Reading an antibody interface with UPF0102 protein A0U89_06760

Let us begin with a glutamate. It sits on a loop of our target, UPF0102 protein A0U89_06760 from Acetobacteraceae, and both chains of our starting antibody Fv reach toward it. Every structure here is computed, and every verdict rests on prediction rather than on measured affinity.

Here is the target: MSYRTGLAAEERAASLLVQEGWEILARRVRTPFGELDLIAANNEMLLMVEVKRRATLVDAAFSVSRRQAERLLAATDFILQTKPDWQREDTRFDILILDAELRVRRVKDALRLM

And here is the starting Fv, numbered sequentially along each chain: VH: EVQLQQSGPVLVKPGASVKISCKASGYTSTFFFMHWVRQSNGKSLEWIGRISAYSGGTSYKHNFKDKASLTVDKSSSTAYMELHSLTSEDSAVYYCARNSFGYWGQGTTLTVSS VL: QAVVTQESALTTSPGETVTLTCRSSTGAVTDGYSANWVQEKPDHLFTGLIAGTSNRFPGVPARFSGSLIGDKAALTITGAQTEDEAIYFCALNYDLHWVFGGGTKLTVL

Predicted structure:
């Protein structure tokens, strides 16, 4: 199955974050180092969220490649230089994996291995 | 629990250089900036500069760009500030602080005396 | 060269509301300055209180709040307590460099 619209997966992801008490700061943020899918925050934490779509959640064994991790970190570093008011004391990277029925699997703190 | 542990107090003569360390421990989330700030006479704070823990990119207040050199060693989670051509006017307590100044090191007292 | 100005000293009493201010020499303080507030306790302990003008750090008591009031950034302590006696610094961001104010010594009697 190819993409249904990326908007459906991103809308579902954003809705879940809001239900958990996150404020959505921005979506689909372009940087010289790549696009960030969702940026959310609370008083403690800046949350960077990558939204991935898979045919099923069973196939969602997931790890972040070193190259993808380096791109996400570079993009975030760039954004915080231009948006210092978005910075929080902690930053976390989560992956939300959605199937065709928009069921969600979460990978919290996906870049912690640094 | 996050801790920033700085190197111990330093007494040097005018003209010397010193290197102050700031080791982050108890920390598992990603952070992006380490700031350096000095406090003279127990009163005013002066922001010296910051370094990106990811990219190593630096920014300095203009009057410190020839005084201070910031580096980071990711493998040891340690930030460094080297201070050059010291004079008695550089005597102060020097602090590291991360991101939005939420966590601070304990301070390193620098005394420059003939 | 930007100068950040704070009251040098303020006195309050337990239970009172007190507001500390932070002014920029370059003009009105807007959200773009990302005003941050830091507390220095007498044993040289520095702790962040507020980032991004209004975002309270974890563990900071709810009596501390940050805002913009008129052309200044402000730290308000609603119901001051004796342990709030400290020096309070604000820092403003000017295009990715920071300038600290001179600090406000708050006395709680």

Antibody residues carry the label VH or VL, and all others belong to the target. Our glutamate is Glu89. At the start, VH Arg98 forms salt bridges with it and Asp90, while VH Asn99 and VH Gly102 add hydrogen bonds to Glu89. Elsewhere, CDR-H1 and CDR-H2 cover a helix bearing Leu73, Asp77, Leu80 and Gln81.

Step one, VH Tyr54Lys in CDR-H2, scores below the starting design. The tyrosine lies against Leu73 and Ala74 and hydrogen-bonds to the backbone of Glu70, whereas lysine keeps only Leu73. A flexible, charged chain probably covers this helix less well than a broad ring. We keep the tyrosine.

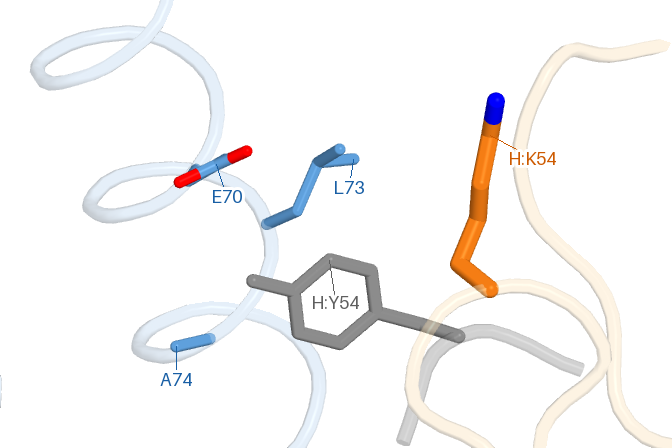
VH Tyr54Lys is shown near Glu70, Leu73 and Ala74, with the old side chain gray, the new one orange and target residues blue. Each close-up shows one of several predicted models, with close polar atoms joined by dashes; the discussion ignores those that don't recur across predictions.

In step two, VH Ser29Asn in CDR-H1 is expected to hurt. Serine hydrogen-bonds to Asp90, but asparagine finds no lasting partner, perhaps because its longer side chain misplaces the polar group. Serine stays.

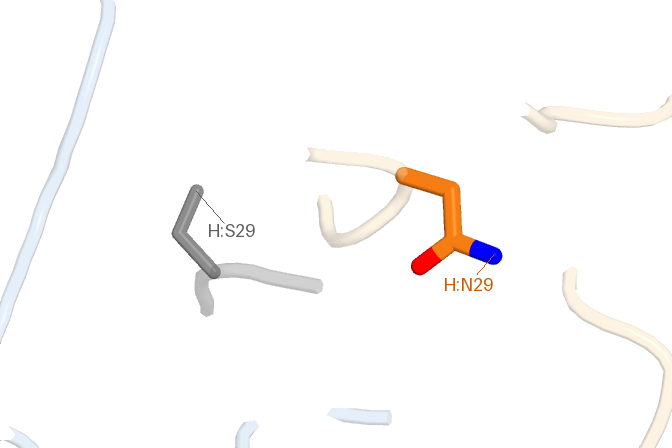
VH Ser29Asn appears with the old binder laid onto the new pose and no target residue close enough to draw.

Step three combines VH Tyr54Lys with VL Gly52Glu in CDR-L2, and scores far below the start. The complex cannot be modelled reliably, so we have only the old contacts to go on. Besides removing the tyrosine again, this pair puts an acid where glycine grazes Asp85, which might cause repulsion. We take neither forward.

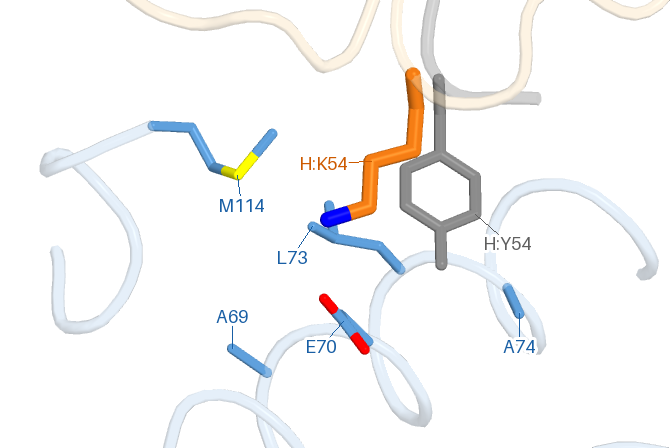
VH Tyr54Lys is overlaid on the earlier pose, near Glu70, Leu73 and Ala74.

Step four, VH Gly102Pro in CDR-H3 with VL Asp31Gly in CDR-L1, is predicted to diminish binding sharply. The variant's placement is uncertain. The glycine's backbone bonds to Glu89, and proline, rigid and lacking an amide hydrogen, could spoil that. The VL aspartate only brushes Asp85, but we cannot separate the effects, and both substitutions are dropped.

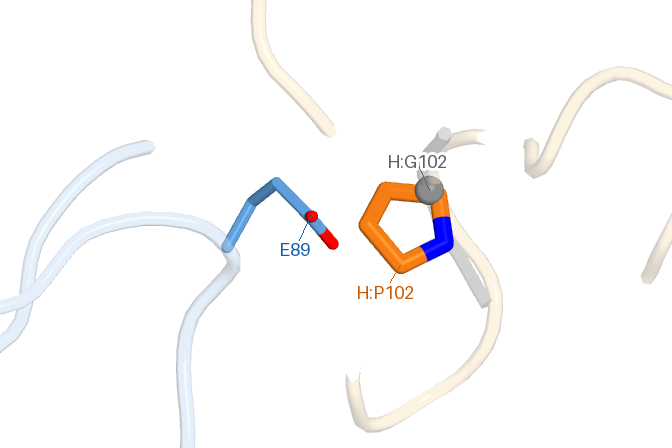
VH Gly102Pro is laid onto the earlier pose beside Glu89.

For step five we have VH Asn99Met in CDR-H3 and VL Gly52Ser, together expected to hurt badly. No dependable structure emerges. The asparagine hydrogen-bonds to Gln87 and the backbone of Glu89, which methionine's side chain is poorly equipped to do. That is a plausible cause, though the serine near Asp85 may contribute. The start remains our working design.

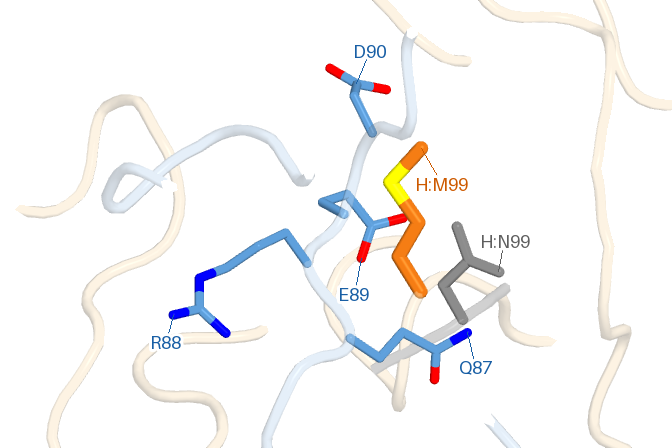
VH Asn99Met is placed on the earlier pose among Gln87, Arg88, Glu89 and Asp90.

Step six pairs VH Thr28Ala in CDR-H1 with VH Phe101Asp in CDR-H3, and scores far below the working design. The threonine only skims Asp109 and Arg112, and the phenylalanine only skims Glu89. With no trustworthy model of the variant, contacts explain little. An acid near Glu89 may be unwelcome, or the ring may support its own loop. The pair is set aside.

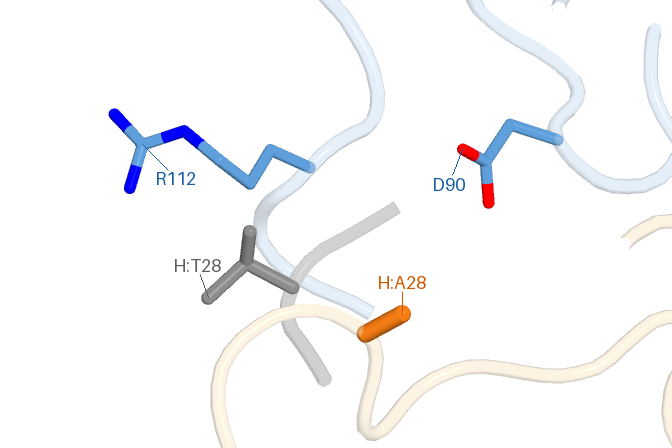
VH Thr28Ala is superimposed on the earlier pose with Asp90 and Arg112.

Step seven, VH Thr30Ile with VH Phe33Gln, both in CDR-H1, is predicted to boost binding. Isoleucine trades a backbone hydrogen bond with Thr91 for packing against Leu73, while glutamine largely gives up the ring's contacts with Leu80, Gln81 and Gln87. Now look at the neighbours. VH Phe31 settles onto Leu73, Thr76 and Leu80, as VH Phe32 leaves Thr76 and Asp77 and VH Ser29 releases Asp90. The loop seems to reseat itself on the helix, though neither substitution alone can claim the gain. Both enter the working design.

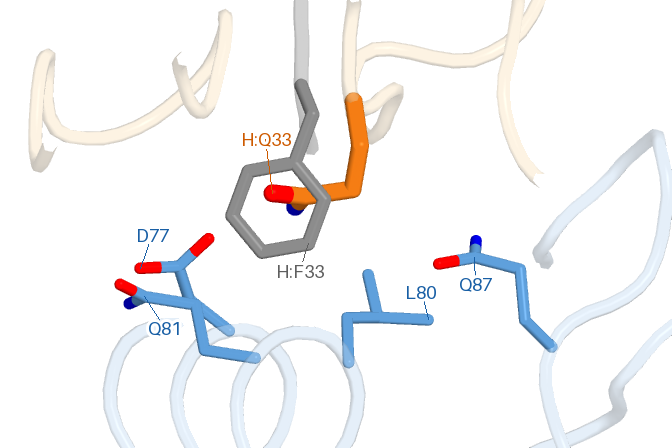
VH Phe33Gln is shown with Asp77, Leu80, Gln81 and Gln87.

In step eight, the reversal VH Gln33Phe comes with VH Ser100Val in CDR-H3, and the pair scores below the working design. Phenylalanine recovers Leu80, Gln81 and Gln87. Valine, however, merely rests against Gln87 and Glu89, where serine makes hydrogen bonds. Losing those bonds may outweigh the packing, or the ring may suit the reseated loop poorly. Neither is kept.

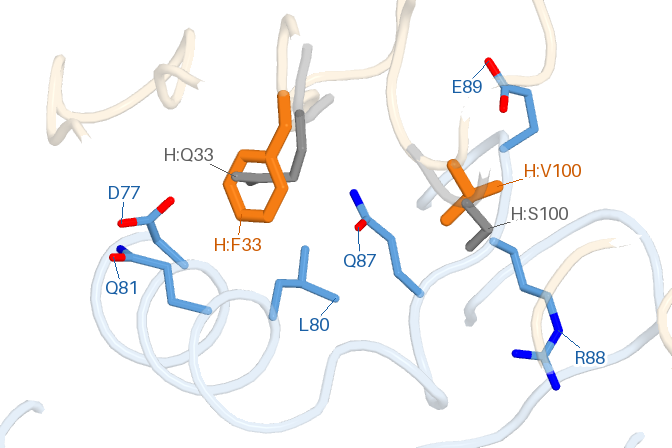
VH Ser100Val and VH Gln33Phe appear with Asp77, Leu80, Gln81, Gln87, Arg88 and Glu89.

Step nine, VL Asn55Arg in CDR-L2, is expected to help greatly. Asparagine hardly reaches Asn43 and Arg88, whereas arginine lies along Arg88 and hydrogen-bonds to the backbone of Gln87. You might worry about neighbouring positive charges, but the added reach apparently outweighs them. The other chain adjusts too: VH Tyr27 gains a bond to the Glu89 backbone, and VH Phe31 and VH Ser52 add helix contacts, while VH Ser100 and VH Gly102 lose their bonds to the target loop. We carry the arginine forward.

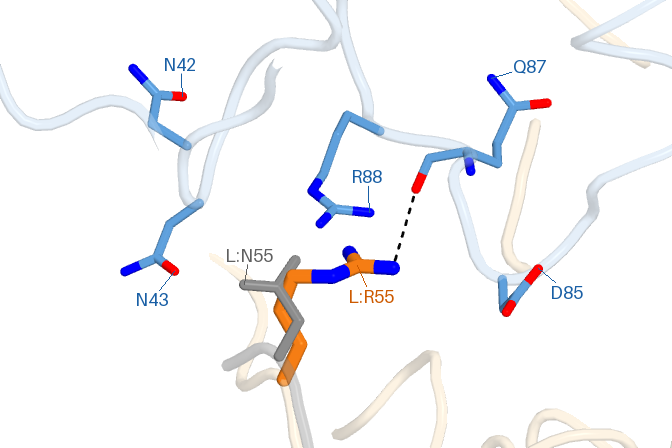
VL Asn55Arg is shown with Asn42, Asn43, Asp85, Gln87 and Arg88.

With step ten, VH Tyr54His, predicted binding diminishes steeply. Both rings touch Leu73 and Asp77, so the local contacts do not explain the drop. Nearby, VH Phe31 loses Asp77, and VH Ser52 and VH Ser55 lose Gln81, although other contacts form. Perhaps the smaller, more polar ring shifts how these loops meet the helix. Tyrosine stays.

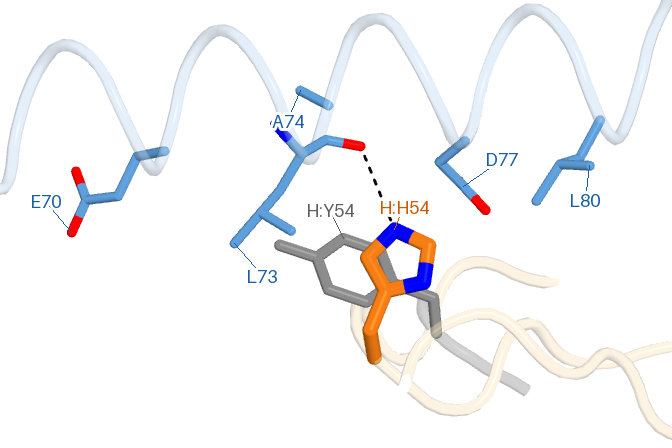
VH Tyr54His appears beside Glu70, Leu73, Ala74, Asp77 and Leu80.

Step eleven, VL Phe57Leu in CDR-L2, scores about level with the working design. The ring leans on Glu89, while leucine makes no consistent contact, and VH Tyr27 loses its bond to that residue's backbone. These contacts seem dispensable, but with nothing gained, the working design stands.

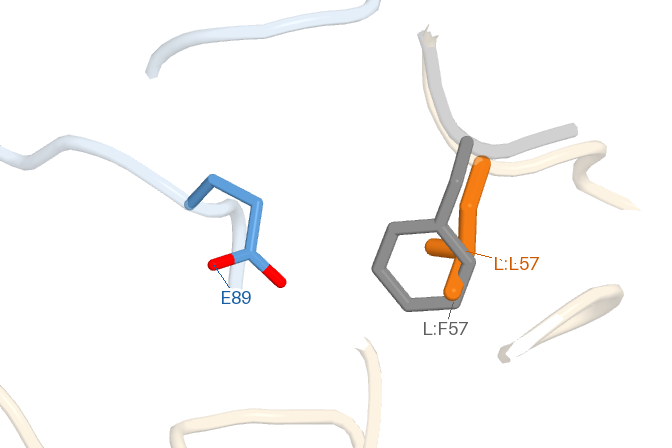
VL Phe57Leu is shown next to Glu89.

At the same position, step twelve tries VL Phe57Arg, which is expected to make little difference. A salt bridge to Glu89 replaces the ring's packing. Since VH Arg98 already pairs with that glutamate, another positive charge may have little to offer. We retain phenylalanine.

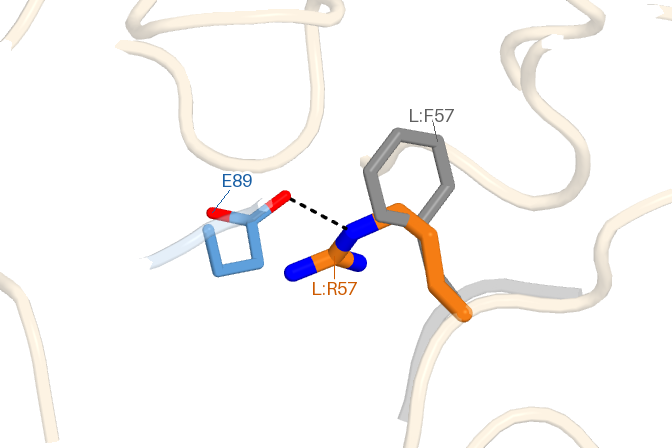
VL Phe57Arg is shown next to Glu89.

Step thirteen joins VH Ser55Gly in CDR-H2 to VH Tyr103Arg in CDR-H3, leaving predicted binding about the same. Glycine forfeits hydrogen bonds to Asp77 and Gln81, while arginine preserves the packing against Glu89 and adds a salt bridge. A loss and a gain may cancel, or both may be small. Neither is adopted.

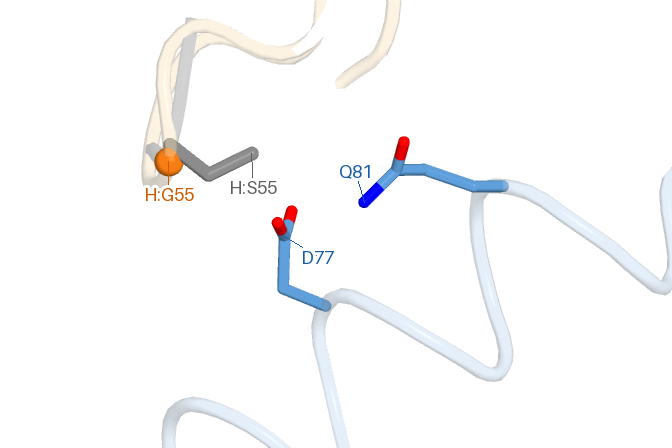
VH Ser55Gly appears with Asp77 and Gln81.

Step fourteen, VL Asn93Arg in CDR-L3, scores on a par with the working design. Asparagine scarcely meets Pro84, whereas arginine presses against it and forms a salt bridge with Asp85. The cost of drawing charged groups out of water may offset that attraction. Asparagine remains.

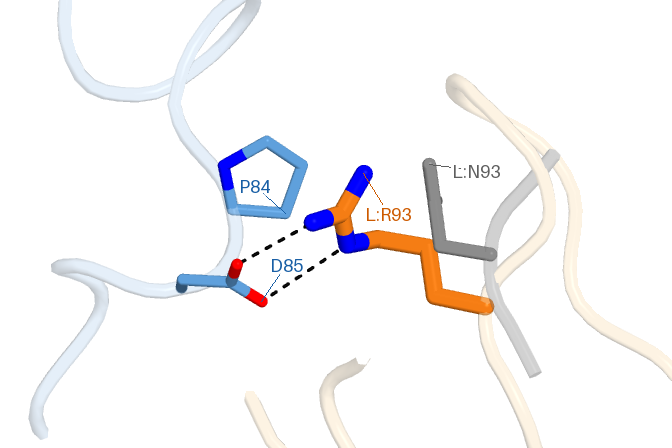
VL Asn93Arg is shown with Pro84 and Asp85.

Step fifteen, VL Arg55His with VL Asn93Ser, is expected to hurt severely. Histidine touches and hydrogen-bonds to Arg88 but lacks the bond to the Gln87 backbone, and serine rests on Pro84. The helix contacts gained in step nine also disappear. This points toward the loss of arginine, although the serine is never tested alone. We keep neither.

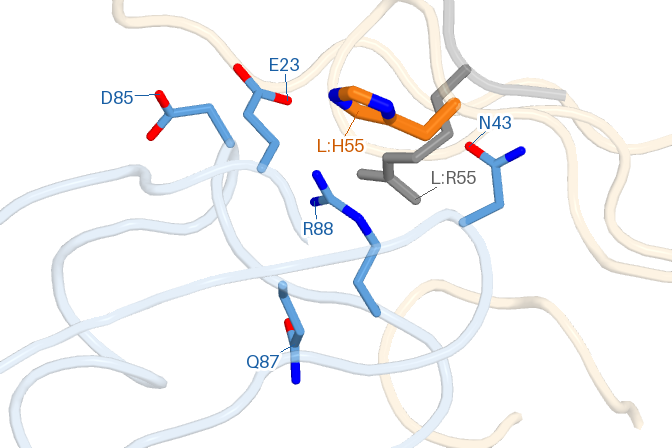
VL Arg55His appears among Glu23, Asn43, Asp85, Gln87 and Arg88.

So the best design overall comes from step nine. It carries VH Thr30Ile, VH Phe33Gln and VL Asn55Arg, scores far above the start, and has a confidently predicted interface.

Here is its sequence: VH: EVQLQQSGPVLVKPGASVKISCKASGYTSIFFQMHWVRQSNGKSLEWIGRISAYSGGTSYKHNFKDKASLTVDKSSSTAYMELHSLTSEDSAVYYCARNSFGYWGQGTTLTVSS VL: QAVVTQESALTTSPGETVTLTCRSSTGAVTDGYSANWVQEKPDHLFTGLIAGTSRRFPGVPARFSGSLIGDKAALTITGAQTEDEAIYFCALNYDLHWVFGGGTKLTVL

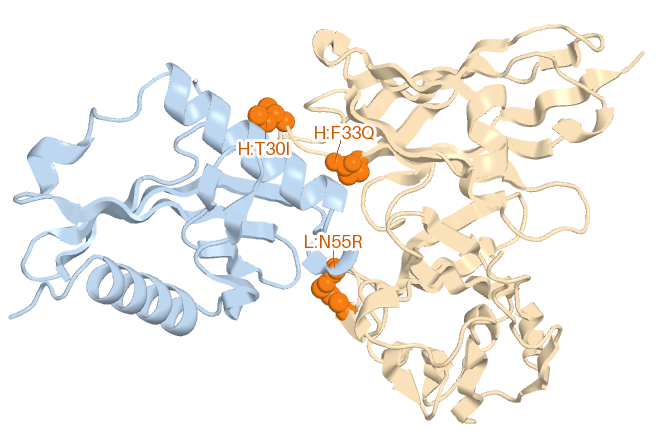
The whole final complex shows the target in pale blue and the binder in pale orange, with side chains that differ from the start as orange spheres.

What, then, does this target want? On its helix, the predictions favor aromatic cover: VH Phe31 across Leu73, Thr76 and Leu80, and VH Tyr54 against Leu73 and Asp77. Alongside, VH Arg50, VH Ser52 and VH Ser55 supply hydrogen bonds to Asp77 or Gln81. VH Ile30 and VH Gln33 are favored as a pair, probably for how they position their loop.

From Gln87 to Glu89, the predictions favor polar side chains that reach the target's backbone: VH Arg98, VH Asn99 and, with the clearest evidence, the long arginine at VL position 55. Extra salt bridges to Glu89 or Asp85 bring no evident gain.

They argue against lysine or histidine at VH position 54 and asparagine at VH position 29. More tentatively, because these substitutions come in pairs, they also argue against shortening VL Arg55, replacing the small polar residues of CDR-H3 with hydrophobic ones, putting proline at VH position 102, or setting new acids beside the target's own.